Designing an antibody Fv against lipoate–protein ligase

The target is a lipoate–protein ligase from the TACK group.

Target sequence: MGRCLIRREKEVDVIVEVDSGVIKRVLIGGDFFAFPEGRIDELQFRLIGAHVEEVRRIAESVLRNCEIVGVEKSDIIEALEKASSDN

Starting Fv, with heavy (HC) and light (LC) chains each numbered sequentially: VH: QVQLVQSGSELKKPGASVRISCKASGYSFTHDEINWVRQAPGQGLEWMGWIKVGTGKPTYAQAFTGRFVFSLDTSVNTAYLQINSLEAGDTAVYYCARSTVPFLYASFYWGQGTLVTVSS VL: QSALTQPPSASGSPGQSVTISCTGTSSDVGGSDDVSWYQQHPGSAPKLIIYEVDLLDSGVPDRFSGSKSGNTASLTVSGLQAEDEADYYCSSNADDDTLVFGGGTKLTVL

All structures and binding effects here are computed predictions, not experimental measurements.

1. HC Gly26Trp changes a CDR-H1 residue with no steady target contact. Does predicted binding go down against the running best, for now the starting design? Yes, sharply, and the mutation is dropped. The complex cannot be modelled reliably; perhaps the loop needs glycine's small size or backbone freedom.

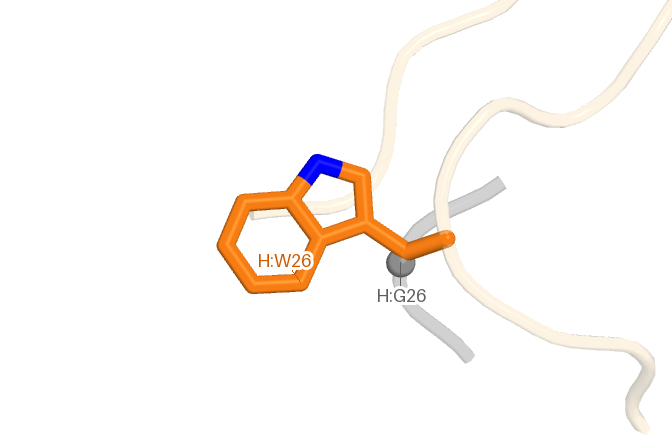
HC Gly26Trp, with the old residue gray and the new orange; target residues, blue in close-ups, are too distant to appear. Only one of the repeated predictions is pictured each time, with dashes for its possible hydrogen bonds; the text follows the consensus of the predictions, so the two can differ.

2. HC His31Tyr + HC Pro102Tyr changes a histidine without steady contact and a CDR-H3 proline resting on target Arg46 and Ile58. Does it help or hurt? Neither, by prediction, so the running best stands. Tyr31 grazes target Gly49 and His51, while Tyr102 hydrogen-bonds to the Gly49 backbone and lies against Ala50 and Ile58. HC Val2 loses target Glu53, so gains and losses may cancel.

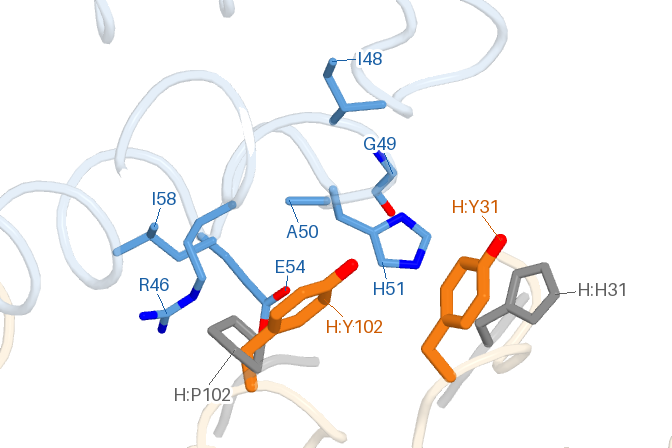
HC His31Tyr + HC Pro102Tyr, with target Arg46, Gly49, Ala50, His51 and Ile58.

3. HC Ser28 hydrogen-bonds to the backbone of target Ser20, and LC Asp57 forms a salt bridge with target Arg57. True or false: HC Ser28Asn + LC Asp57Glu weakens predicted binding. True, and the pair is discarded. Glu57 keeps the bridge, while Asn28 bonds through its backbone to target His51. Either the lost Ser20 bond or the longer acid could be responsible.

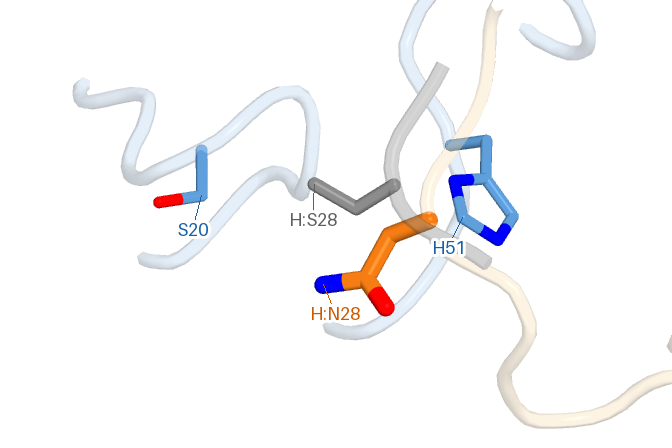
HC Ser28Asn, with target Ser20 and His51.

4. HC Arg98Gln + LC Leu55Tyr replaces an arginine paired with target Glu54 and a leucine lying against target Ser61 and Arg64. Does modelled binding fall? Yes, steeply, and neither is kept. No dependable pose emerges. Removing the charge, crowding the target helix with a ring, or both may explain it.

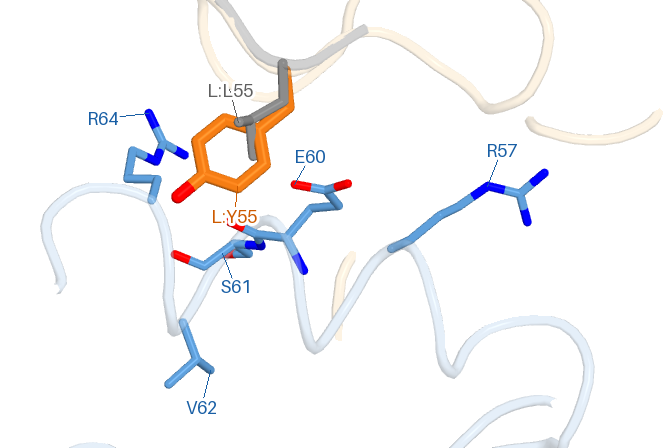
LC Leu55Tyr overlaid on the earlier pose, with target Glu60, Ser61 and Arg64.

5. HC Val101 only brushes target Gly49 and Glu54, and LC Thr98 in CDR-L3 has no lasting contact. Does HC Val101Gln + LC Thr98Ile help or hurt? Neither: computed binding is about level, and the pair is left behind. Gln101 just reaches target Glu54 and Ile98 finds no partner, suggesting both positions are peripheral.

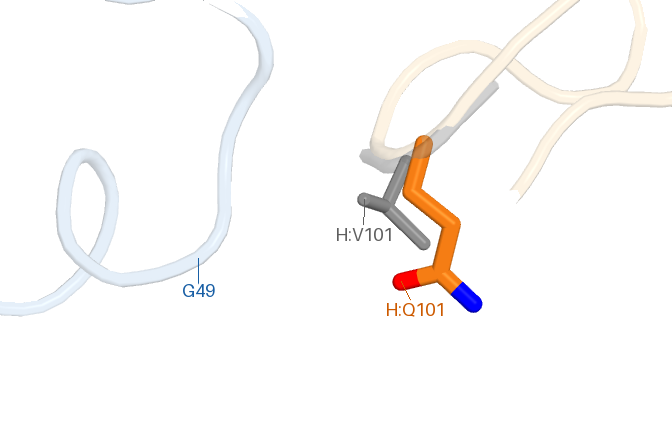
HC Val101Gln, with target Gly49.

6. LC Tyr51, a framework residue, leans on target Arg57 and hydrogen-bonds to its backbone. LC Glu52 in CDR-L2 bonds to target Ser61 and holds Arg64 by a salt bridge and a backbone hydrogen bond. True or false: LC Tyr51Phe + LC Glu52Met is expected to bind less well. True, by a wide margin, so both are dropped. The binder's placement becomes uncertain, plausibly because both side chains lose the polar groups that grip this helix.

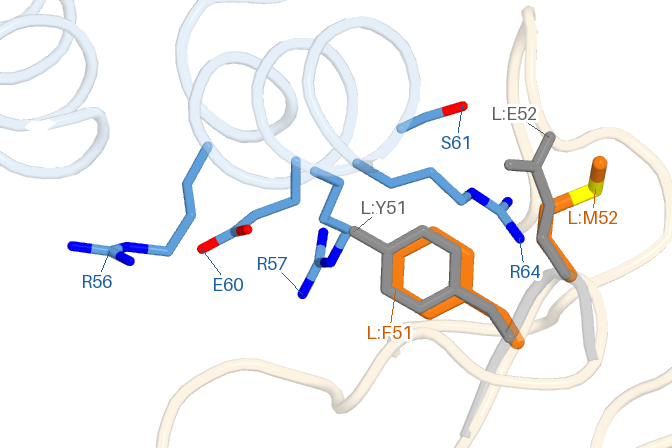
LC Tyr51Phe + LC Glu52Met overlaid on the earlier pose, with target Arg57, Ser61 and Arg64.

7. HC Glu33Asn removes a CDR-H1 charge that has no regular target partner. Does predicted binding go down? No, it stays about level, and the running best is unchanged. Asparagine makes no steady contact either, so this charge probably matters little.

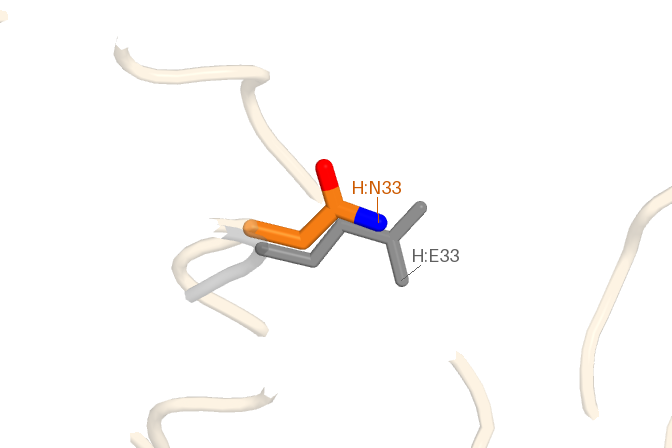
HC Glu33Asn, with no target residue near enough to draw.

8. LC Tyr51Trp + LC Leu55Ile enlarges the ring on target Arg57 and reshapes the side chain on target Ser61 and Arg64. Does it help or hurt? It hurts predicted binding badly and is set aside. Without a trustworthy pose, one can only suspect that the bigger ring or isoleucine's earlier branch fits poorly.

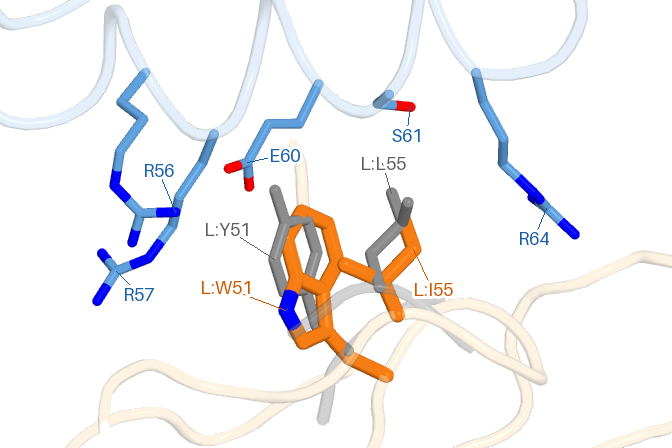
LC Tyr51Trp + LC Leu55Ile, with target Arg57, Ser61 and Arg64.

9. HC Phe103 in CDR-H3 nestles against target Arg57, Ile58 and Ser61, while LC Glu52 holds target Ser61 and Arg64. True or false: HC Phe103Tyr + LC Glu52Tyr lowers computed binding. True, greatly, and neither is retained. The modelled arrangement is unreliable. As in trial 6, losing the acid is a likely cause, but neither trial isolates it.

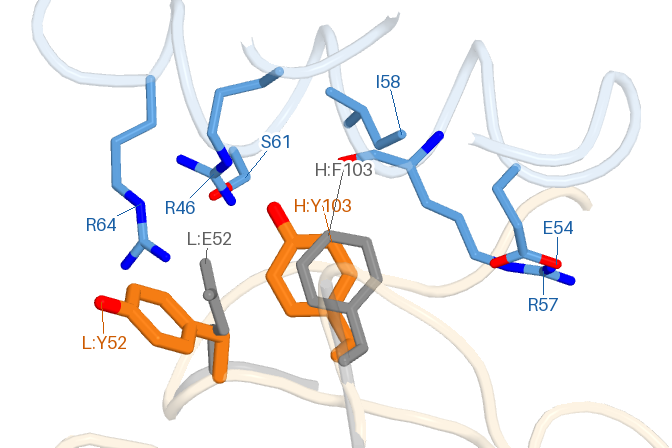
HC Phe103Tyr + LC Glu52Tyr overlaid on the earlier pose, with target Arg57, Ile58, Ser61 and Arg64.

10. LC Tyr51Phe alone removes the hydroxyl from the tyrosine bonded to the backbone of target Arg57. Does predicted binding drop? Yes, so tyrosine stays. The ring still meets Arg57, but the hydrogen bond disappears, implying that the hydroxyl matters. The larger loss in trial 6 suggests that LC Glu52Met adds harm there.

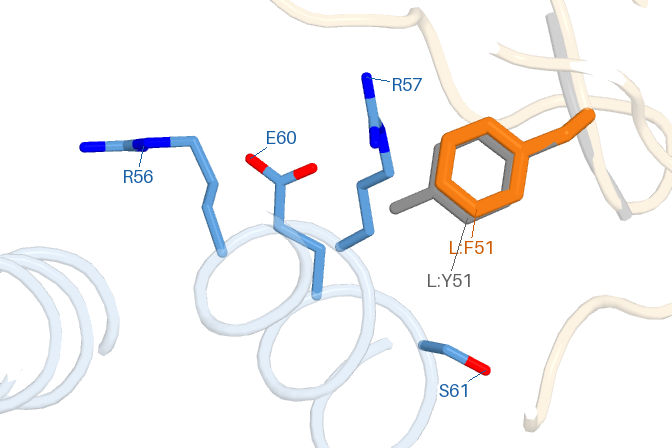
LC Tyr51Phe, with target Arg56, Arg57, Glu60 and Ser61.

11. HC Tyr109 in CDR-H3 both lies against target Arg57 and hydrogen-bonds to it. Does HC Tyr109Asn help or hurt? It hurts modelled binding and is not adopted. Asparagine keeps no steady contact; though polar, it is probably too short to reach.

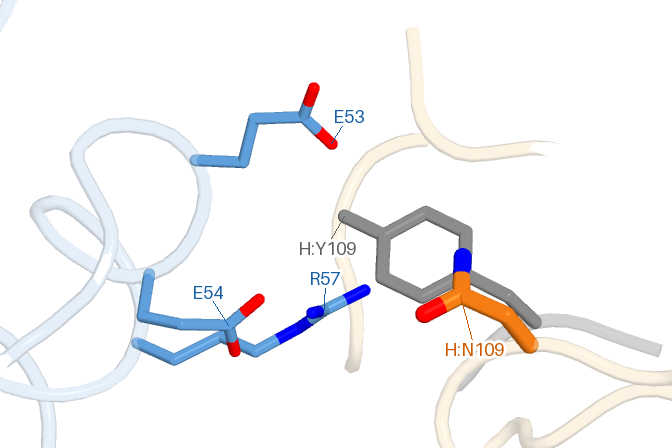
HC Tyr109Asn, with target Glu53, Glu54 and Arg57.

12. Target Arg57 also touches the ring of HC Phe108 and pairs with the charge of LC Asp57. True or false: HC Phe108Trp + LC Asp57Met reduces expected binding. True, severely, and both are rejected. No convincing complex is predicted. Methionine cannot form the salt bridge and tryptophan may crowd the site, but their effects cannot be separated.

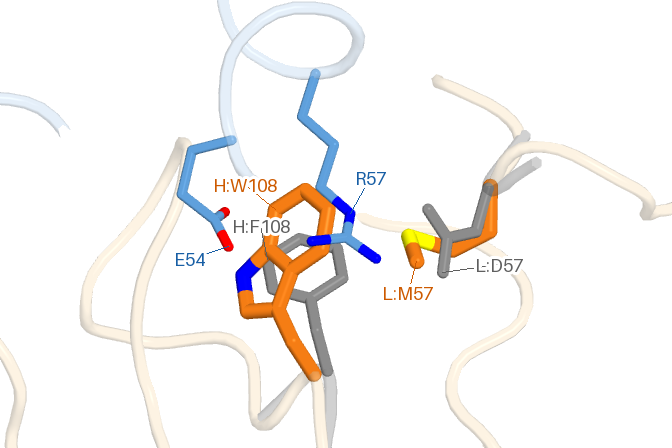
HC Phe108Trp + LC Asp57Met overlaid on the earlier pose, with target Glu54 and Arg57.

13. LC Asp54Asn neutralizes a CDR-L2 acid that bridges to target Arg64. Does computed binding decline? No, it holds about level, and the running best keeps aspartate. Asparagine hydrogen-bonds to Arg64, which may suffice while LC Glu52 supplies a negative charge.

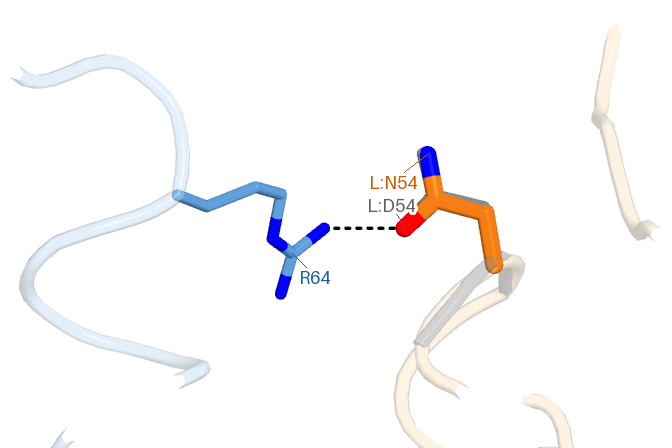
LC Asp54Asn, with target Arg64.

14. HC Tyr109Arg swaps the ring that touches and bonds to target Arg57 for a long, positive side chain. Does it help or hurt? It hurts heavily in the prediction, so tyrosine remains. The pose is unresolved, though repulsion from Arg57 is plausible. Together with trial 11, this suggests that neither polarity nor length alone replaces tyrosine.

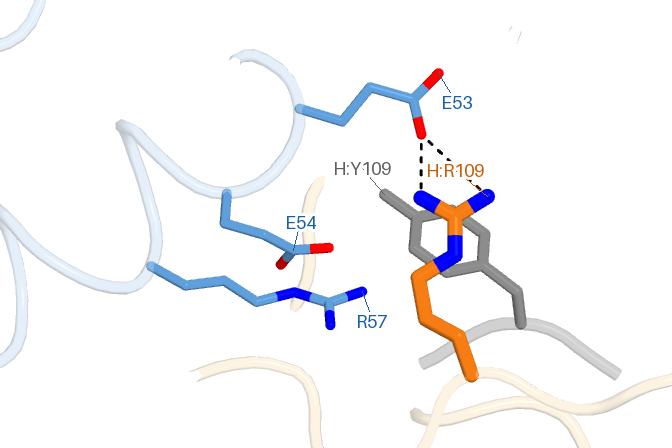
HC Tyr109Arg, with target Glu53, Glu54 and Arg57.

15. HC Gly54 in CDR-H2 has no stable target contact. True or false: HC Gly54Asp weakens predicted binding. False; it is predicted to bind far better and becomes the running best. Aspartate makes no steady contact either, so contacts do not explain the gain. An effect on loop shape or overall charge is only a guess.

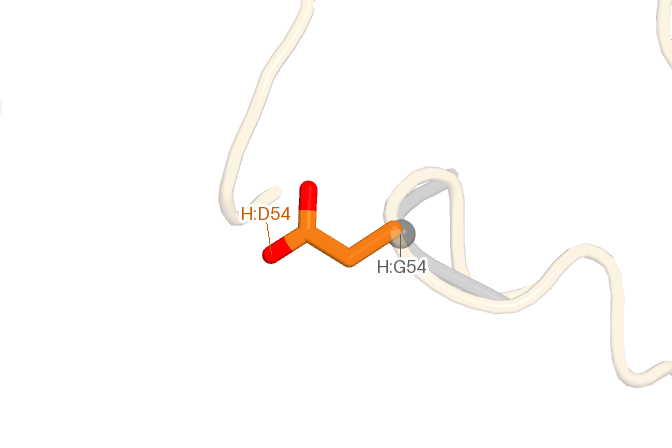
HC Gly54Asp, with no target residue close enough to show.

16. HC Asp32Tyr + HC Leu104Ile, added to HC Gly54Asp, changes a CDR-H1 acid that skims target His51 and a CDR-H3 leucine without steady contact. Does modelled binding go down? No, it goes up, and both join the running best. Tyr32 rests on target Ala50, and Ile104 on target Ser61. The pose shifts: HC Gln1 and Val2 engage target His51, and HC Ser28 bonds backbone to backbone with target Gly49. Meanwhile HC Tyr27 and Thr30 release His51, and HC Val2 leaves target Glu53. A snugger fit may explain the gain, but neither mutation can be credited alone.

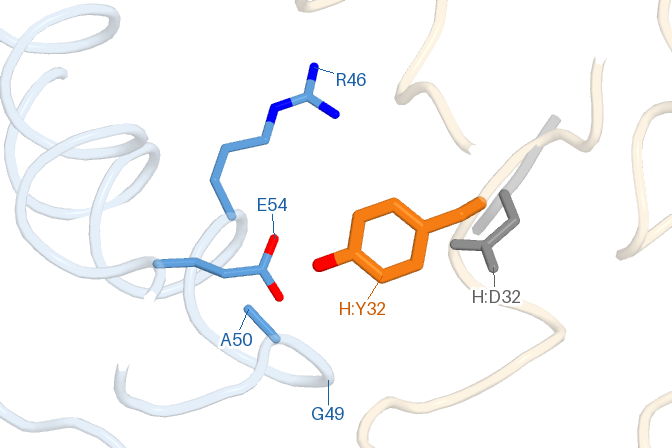
HC Asp32Tyr, with the earlier binder overlaid on the new pose beside target Arg46, Gly49, Ala50 and Glu54.

17. HC Ser28 now sits against target Gly49, their backbones hydrogen-bonded. Does HC Ser28Arg help or hurt? It hurts predicted binding, so serine stays. Arginine preserves both interactions, but HC His31 loses Gly49 while the HC Val2 backbone gains a bond to target Glu53. The contacts give no clear cause; a larger side chain may unsettle this loop, which would also fit trial 3.

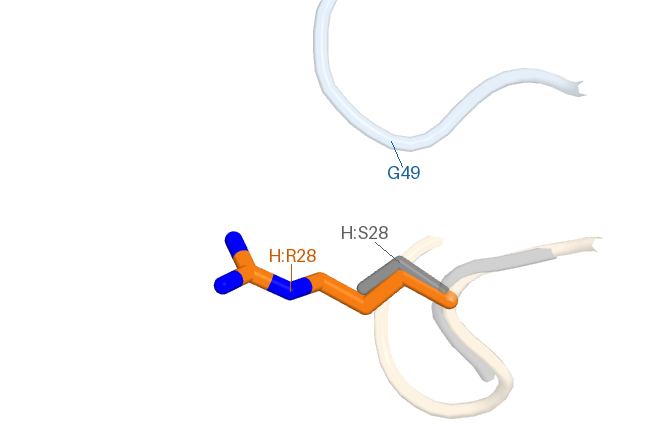
HC Ser28Arg, with target Gly49.

The best design overall carries HC Asp32Tyr + HC Gly54Asp + HC Leu104Ile. It is predicted to bind far better than the start, with a confidently modelled interface.

Final sequence: VH: QVQLVQSGSELKKPGASVRISCKASGYSFTHYEINWVRQAPGQGLEWMGWIKVDTGKPTYAQAFTGRFVFSLDTSVNTAYLQINSLEAGDTAVYYCARSTVPFIYASFYWGQGTLVTVSS VL: QSALTQPPSASGSPGQSVTISCTGTSSDVGGSDDVSWYQQHPGSAPKLIIYEVDLLDSGVPDRFSGSKSGNTASLTVSGLQAEDEADYYCSSNADDDTLVFGGGTKLTVL

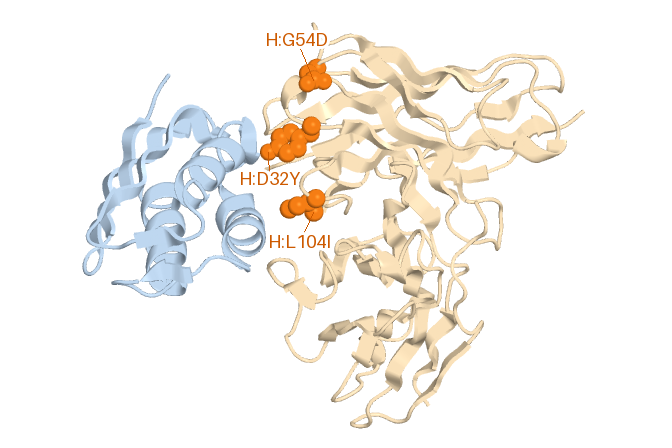
The final complex, with the target pale blue, the binder pale orange and the mutated side chains as orange spheres.

What does this target want from a binder? The predictions favor surrounding its helical Arg57 with aromatic rings and an acid: HC Phe108, HC Tyr109, LC Tyr51 and LC Asp57. Single mutations support both tyrosines, while evidence for the other two comes from pairs. They also favor complementary charges, with HC Arg98 facing target Glu54 and LC Glu52 facing target Arg64, although a neutral hydrogen-bonding side chain serves at LC position 54.

Hydrophobic side chains complete the modelled fit: HC Phe103 against target Arg46, Ile58, Ser61 and Val62, and LC Leu55 against target Glu60 and Arg64. The predictions further favor HC Tyr32 together with HC Ile104, a small serine at HC position 28, and HC Asp54 despite its lack of steady contact. They argue against tryptophan at HC position 26, a short or positive replacement for HC Tyr109, removing the LC Tyr51 hydroxyl, and combinations that strip charges or add bulk along the target helix.